User: A leucine on the target's surface, with binder side chains gathered around it, marks this site on an adenylate cyclase from Xanthomonadaceae. The binder is an 87-residue minibinder.

The target, possibly a single domain of the enzyme: MMVPDLDDATLLAAERQSLTEAVQLLQECWGRTARPRRDARNVLRLGYGRAIETREQSERVATMELTEDVMEAQETLRGRFFELLAVHPEMRPSLPYIIAIADIIGAELVRDATDLWAAARRGDWLEFGSVIQEFRWELFSDATERDKRAVSRLVMRLAMGAASLPA

The starting binder: SSKNVFATEGAARREALMSLRYIAAFIKRGFDNYAADVLSYLIDDVGAEITKEVLRENPRYYRVFERGYRRLPASSRLKRLIAIVLS

A model of the two together, with the target as the first chain:
């Protein structure tokens, strides 16, 4: 038996290969669950067997998941954004607020709300907020009081941006 | 509630000023339910006393709140919230 005198590059390459292989083995072992499920020992697991009640999620991974959610909302609204910006390119700074609102309340609801986009085309962000409140969107979701506060704050900030445009 | 969620009183007062400008705009447009929601969250976030002080320091917004108060029915949630901050 020999204890190899490995150089750093060779050891690093072996570690990278072992990481790759271990990940693949565990992906096959667990299979992917797309939704949280409890196993036979009542451990809540998501993805490839991750015990999500006890294992912390890093900020980096949380940001990656949020980015995916935002990308989905943006994709759902793409047609509405192209139509809006074609006539009103100056409204580009407003789009992040609309995407964030859509992520919370449901991007398809926002996409399909004709009165909402009529208000946006007029630049009437106060009416935009009024239309959102009239949706009663919280009745069709698991919305919490925190979600309602977040939407209200985003609409207010959207309207503040419009009010600080040419004074 | 007197507790606010901001690190300093200065930050709370800046948030109150920005919020009150836009609440006043909603009151003027007759968007009463939305104005009530935002005013309620502001009071929760910075407290009634800071909100009162900042509103009184800004007469143009104070006048909008006063006029809104007078036009609203006694049953209005917005009227009750405005009453809190007009003292």
């Amino acid at each position: 038996m020999m204890v190899p005198d490995l150089d750093d590059a060779t050891l690093l390459a072996a570690e990278r290969q072992s990481l790759t292989e271990a990940v693949q083995l565990l992906q096959e072992c667990w299979g992917r669950t797309a939704r949280p499920r409890r196993d036979a020992r009542n451990v809540l697991r998501l993805g490839y067997g991750r015990a999500i009640e006890t294992r912390e999620q890093s900020e980096r991974v949380a940001t990656m998941e949020l980015t995916e959610d935002v990308m989905e909302a943006q994709e759902t609204l793409r047609g509405r954004f192209f139509e809006l910006l074609a006539v009103h390119p100056e409204m580009r700074p407003s789009l992040p607020y609309i995407i964030a609102i859509a992520d919370i309340i449901g991007a398809e609801l926002v996409r399909d709300a004709t009165d909402l986009w009529a208000a946006a085309r007029r630049g009437d962000w106060l009416e935009f907020g009024s239309v959102i409140q009239e949706f009663r969107w919280e009745l069709f979701s698991d919305a919490t009081e925190r979600d309602k506060r977040a939407v209200s704050r985003l609409v207010m900030r959207l309207a503040m941006g419009a009010a600080s445009l040419p004074a | 509630s007197s507790k606010n969620v901001f690190a300093t009183e200065g930050a709370a007062r800046r948030e109150a000023l920005m919020s009150l400008r836009y609440i006043a705009a909603f009151i003027k447009r007759g968007f009463d339910n939305y104005a009530a929601d935002v005013l309620s969250y502001l009071i929760d976030d910075v407290g009634a006393e800071i909100t009162k002080e900042v509103l009184r320091e800004n007469p143009r917004y104070y006048r909008v709140f006063e006029r809104g108060y007078r036009r609203l029915p006694a049953s209005s949630r917005l009227k009750r919230l405005i009453a809190i901050v007009l003292s």

How do they meet?

Expert: All structures and binding effects here are computed predictions, not experimental findings. The leucine is target Leu126, covered by binder Ala25, Phe26 and Phe31. The binder's first helix also lies against target Met156, Ala159 and Met160, while its second helix faces a more polar stretch including Gln133, Glu145 and Arg149.

User: What does the first step, R21D, do?

Expert: Binder Arg21, in the first helix, only grazes target Ala163. With aspartate, predicted binding is reduced. No reliable bound arrangement emerges, so the contacts cannot explain the cost of reversing this charge.

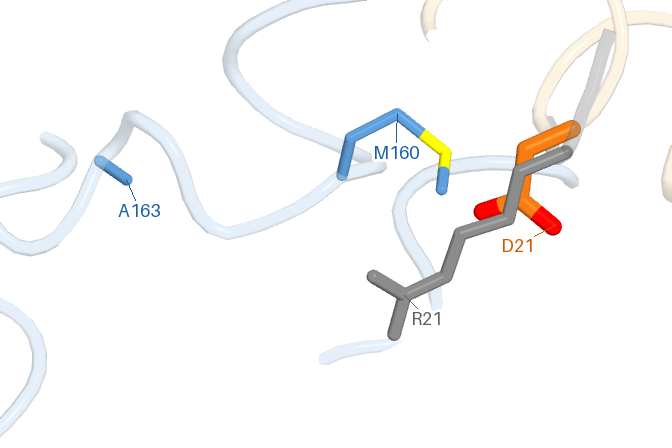
R21D near target Met160 and Ala163, with the old side chain gray, the new one orange and target residues blue. In every panel, a dashed line is a polar contact in that particular model; the discussion ignores those that don't recur across predictions.

User: What about R29S/Y34K?

Expert: Binder Arg29, in the first helix, forms a salt bridge with target Asp124. Tyr34, in the second, has a backbone hydrogen bond to target Gln133 and rests against Gln133, Ser152 and Val155. The pair ranks worse. The binder's placement becomes uncertain, and losing either the bridge or the ring could be responsible.

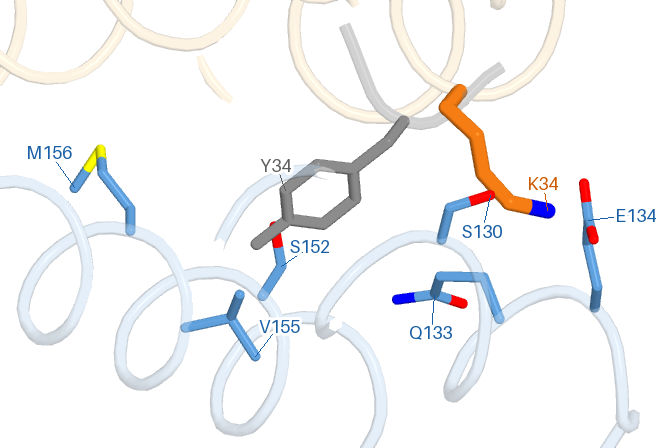
Y34K with target residues including Gln133, Ser152 and Val155.

User: And F26L?

Expert: Phe26, in the binder's first helix, presses on target Leu126. Predicted binding is greatly improved, making this the best design so far. Leu26 keeps that contact, while binder Tyr34 gains target Ser130 and loses both Ser152 and its backbone hydrogen bond to Gln133. A smaller hydrophobic residue may let the helices settle more comfortably around Leu126.

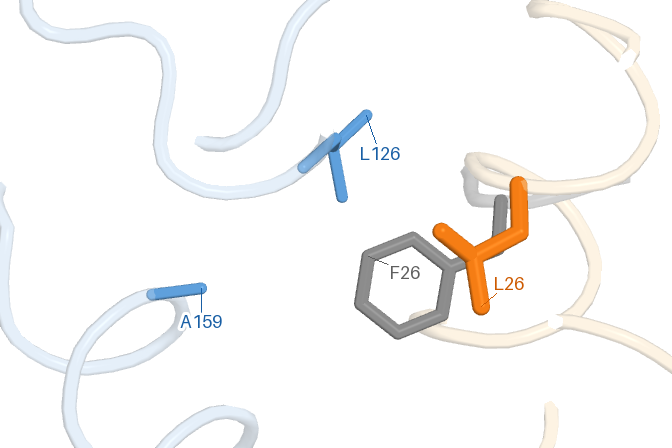
F26L beside target Leu126 and Ala159.

User: How does S19R/I84L fare on that background?

Expert: Binder Ser19, in the first helix, brushes target Met156, and Ile84, in the fifth, has no lasting target contact. The pair is computed to be favorable, and both mutations are carried forward. Arg19 lies against Met156, though near the like charge of target Arg153, and Leu84 stays off the interface. Added packing may outweigh the repulsion, but neither mutation is tested alone.

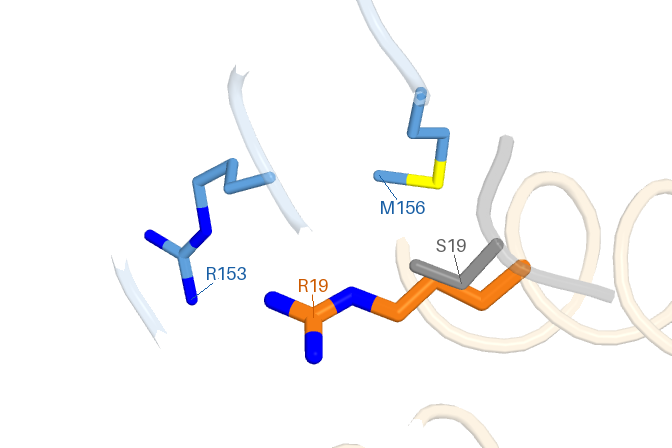
S19R with target Arg153 and Met156.

User: What happens with Y41L?

Expert: Tyr41, in the binder's second helix, hydrogen-bonds to target Glu145 and leans on Arg149 and Ser152. Leucine ranks far worse. It touches Arg149, Ser152 and Arg153 but cannot bond to Glu145. Binder Asp37 also loses its bond to target Gln133, and Asp45 its bridge to Arg149. New contacts from the first helix apparently fail to compensate for this weakened polar network.

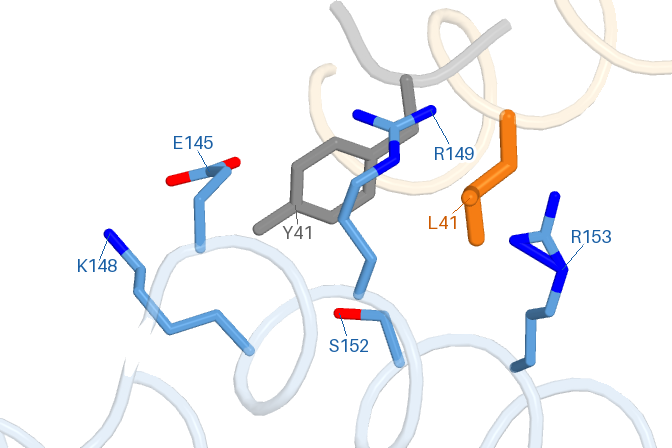
Y41L among target Glu145, Lys148, Arg149, Ser152 and Arg153.

User: What does R29M do?

Expert: It replaces the binder arginine that pairs with target Asp124, and is expected to reduce affinity sharply. Methionine merely skims target Leu126. Since it is long but uncharged, the charge is probably what matters here.

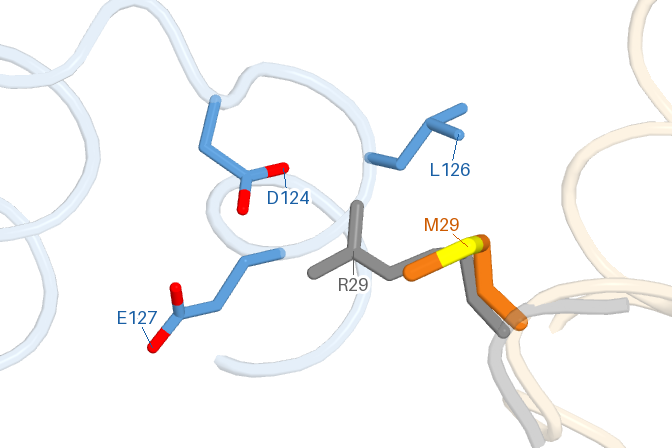
R29M near target Asp124, Leu126 and Glu127.

User: How about F31I?

Expert: Phe31, in the loop between the binder's first two helices, covers target Leu126, Glu127 and Ser130. The mutation is predicted to be harmful. Isoleucine reaches only Leu126, suggesting that a short, branched side chain cannot span the patch. Gains elsewhere, including salt bridges from binder Glu15 to target Arg153 and Arg157, seem insufficient.

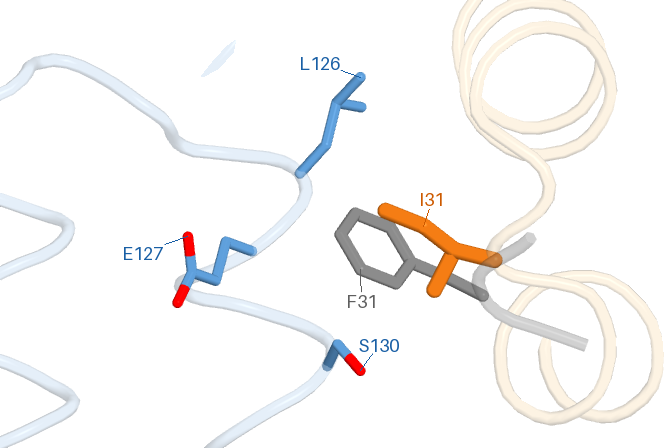
F31I against target Leu126, Glu127 and Ser130.

User: And V38L?

Expert: Val38, in the binder's second helix, makes only glancing contact with target Ser152. Leucine is computed to be unfavorable. Its contact is just as marginal, so the interface offers no clear explanation.

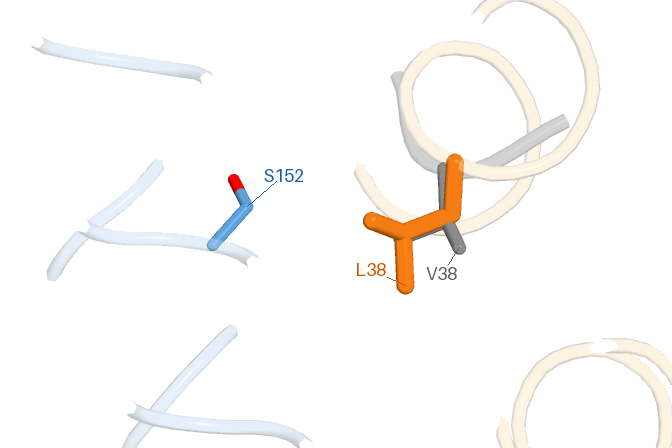
V38L beside target Ser152.

User: What comes of Y41H?

Expert: Binder Tyr41 bonds to target Glu145 and sits against Arg149 and Ser152. With histidine, the design ranks worse. The Glu145 bond and Arg149 contact survive, but Ser152 is lost. A hydrogen bond alone appears insufficient, and the larger ring probably contributes too.

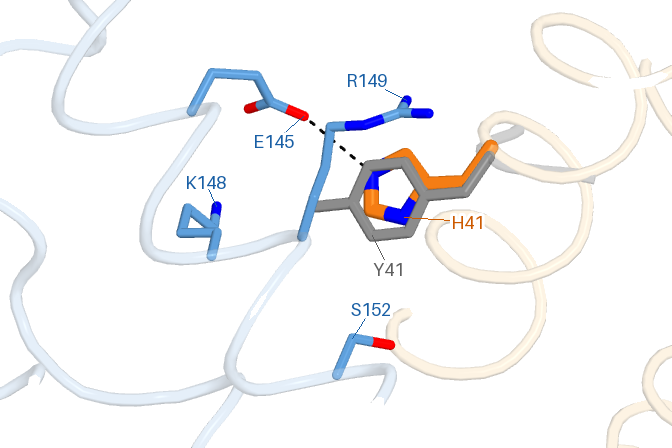
Y41H with target Glu145, Lys148, Arg149 and Ser152.

User: What about Y34L?

Expert: Binder Tyr34 now rests on target Gly129, Ser130 and Gln133. Leucine is expected to enhance affinity, and it joins the best design so far. It keeps Gly129 and Gln133. Elsewhere, binder Arg21 gains a hydrogen bond to the backbone of target Leu165, and binder Arg60 meets target Ala167. A more compact side chain may fit this helix face better and let the binder shift toward that loop.

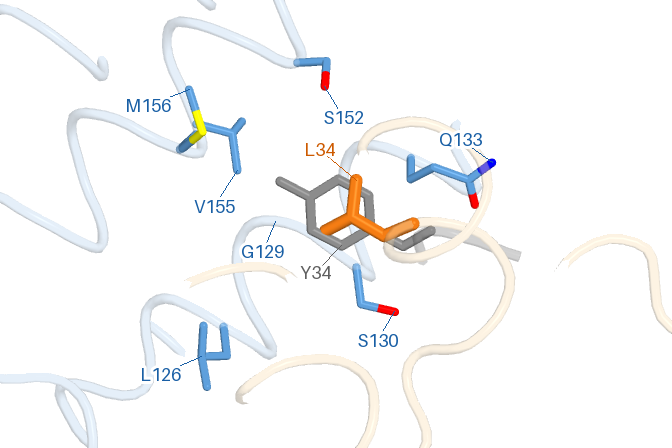
Y34L with target residues including Gly129, Ser130 and Gln133.

User: How does V5R do?

Expert: Val5, early in the binder's first helix, has no consistent target contact. Predicted binding is essentially unchanged, and valine stays. Arg5 approaches the like-charged target Arg149, and the contacts of binder Arg21 and Arg60 just gained disappear. Those contacts may therefore count for little by themselves.

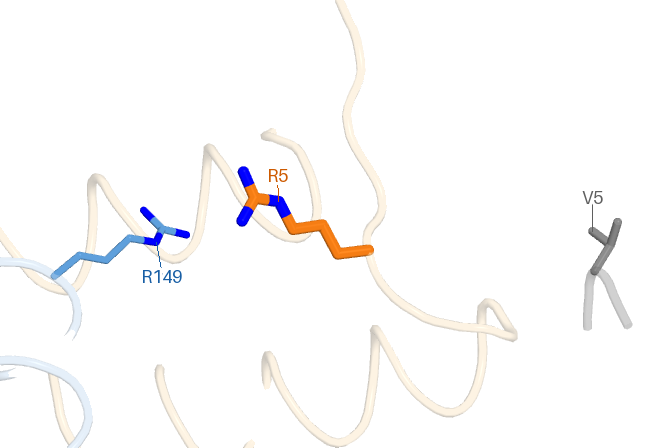
V5R near target Arg149, with the old binder laid onto the new pose.

User: And Y22N?

Expert: Tyr22, in the binder's first helix, nestles among target Leu126, Met156, Ala159, Met160 and Leu165. Asparagine is predicted to be very harmful. The binder can no longer be placed with confidence, plausibly because a small polar amide cannot cover this hydrophobic surface as the ring does.

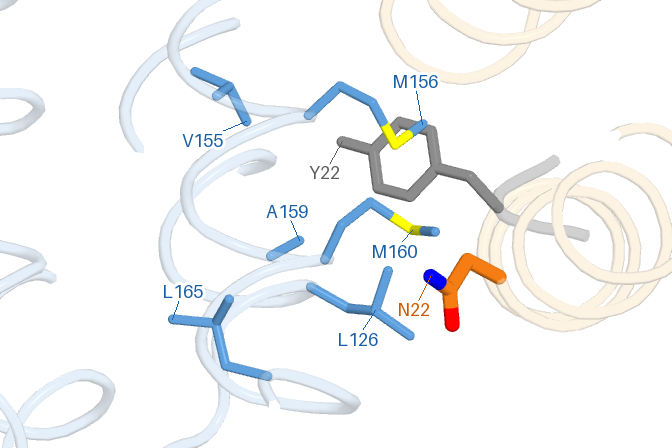
Y22N among target Leu126, Val155, Met156, Ala159, Met160 and Leu165.

User: What does D37Q change?

Expert: Asp37, in the binder's second helix, hydrogen-bonds to target Gln133. Glutamine ranks about the same and is not adopted. It bonds to target Ser152 instead, which looks like an even trade.

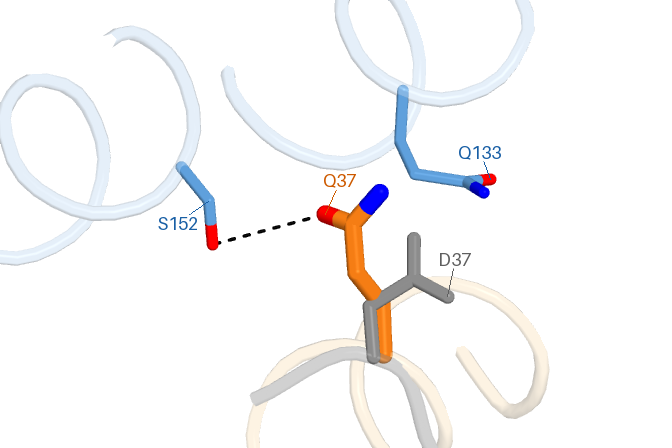
D37Q with target Gln133 and Ser152.

User: How about F31Y?

Expert: Binder Phe31 lies across target Leu126, Glu127 and Ser130. Tyrosine is predicted to be harmless but brings no gain, so phenylalanine remains. The new ring covers the same residues, and its hydroxyl seems to add little.

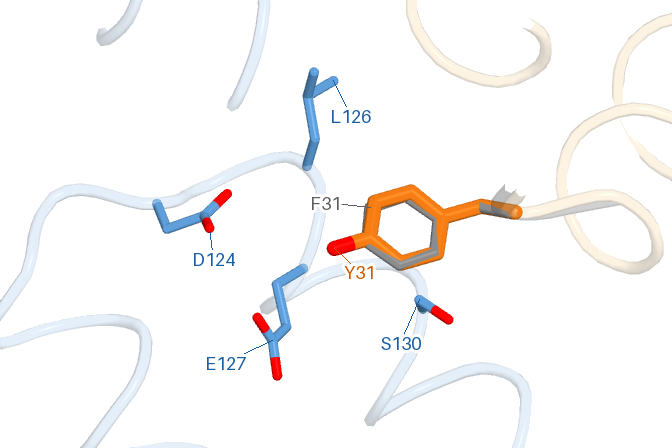
F31Y near target Asp124, Leu126, Glu127 and Ser130.

User: What happens with A25V/L34A?

Expert: Binder Ala25, in the first helix, touches target Leu126, while Leu34 meets target Gly129 and Gln133. Predicted binding is greatly reduced in this step. Val25 adds target Leu165, but Ala34 loses Gly129, and binder Leu26 comes off Leu126. Valine may crowd its neighbor, alanine may be too small, or both; the effects cannot be separated.

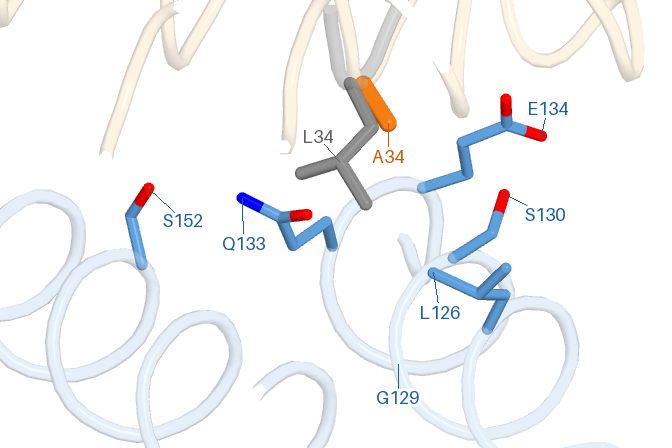
L34A with target residues including Leu126, Gly129 and Gln133.

User: And F31M/Y41F?

Expert: Binder Phe31 covers target Leu126, Glu127 and Ser130, and Tyr41 engages target Glu145, Arg149 and Ser152. Together the mutations are computed to be unfavorable. Both new residues keep their packing partners, but Phe41 lacks the hydroxyl for Glu145, and binder Arg21 loses its bond to target Leu165. The missing hydroxyl is a plausible cause, though methionine may contribute.

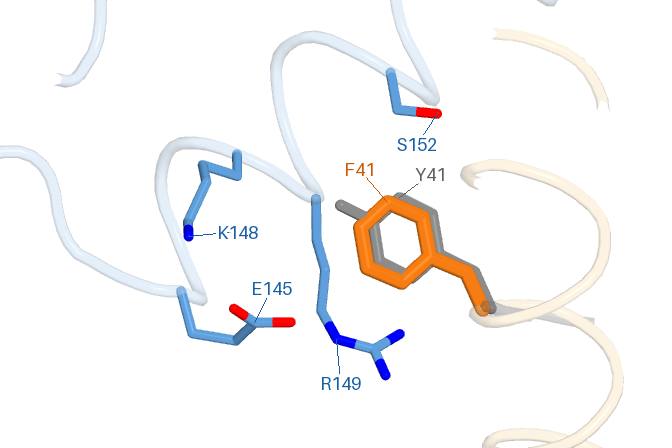
Y41F with target Glu145, Lys148, Arg149 and Ser152.

User: Which design is best overall?

Expert: The one carrying S19R/F26L/Y34L/I84L. It ranks far better than the start, and its interface is predicted with confidence.

Its sequence: SSKNVFATEGAARREALMRLRYIAALIKRGFDNLAADVLSYLIDDVGAEITKEVLRENPRYYRVFERGYRRLPASSRLKRLIALVLS

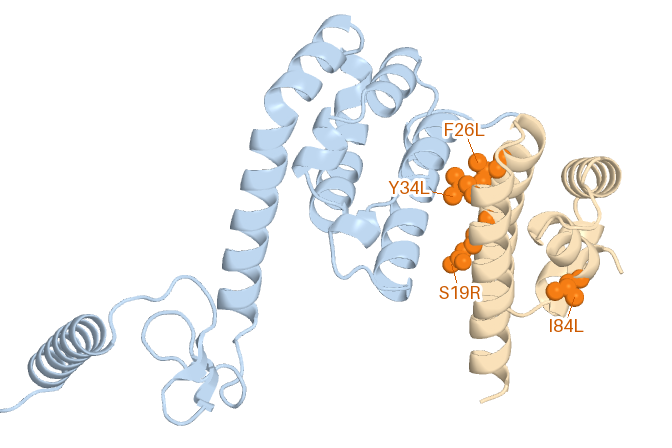
The whole final complex, with the target pale blue, the binder pale orange and side chains that differ from the start as orange spheres.

User: What does this target want from a binder?

Expert: The predictions favor a well-fitted hydrophobic center flanked by specific polar partners. At the center, binder Tyr22 spreads a large ring over the surface between target Leu126 and Met160, with Met18 alongside. Around Leu126, they favor leucine over phenylalanine at binder position 26 and an aromatic ring at 31, either phenylalanine or tyrosine. Leucine is also the preferred residue tried at binder position 34, facing target Gly129 and Gln133.

On the flanks, they favor a positive binder Arg29 opposite target Asp124, and a Tyr41 that both bonds to target Glu145 and lies against Arg149 and Ser152. Binder Asp44 and Asp45 also pair with Arg149, though no mutation tests them, while position 37 accepts aspartate or glutamine. Arg19 and Leu84 in the binder are supported only as a pair.

The predictions argue most strongly against a small polar residue at binder position 22, losing the charge at 29, leucine at 41, and enlarging 25 while shrinking 34 to alanine. They also disfavor aspartate at 21, isoleucine at 31, leucine at 38 and histidine at 41.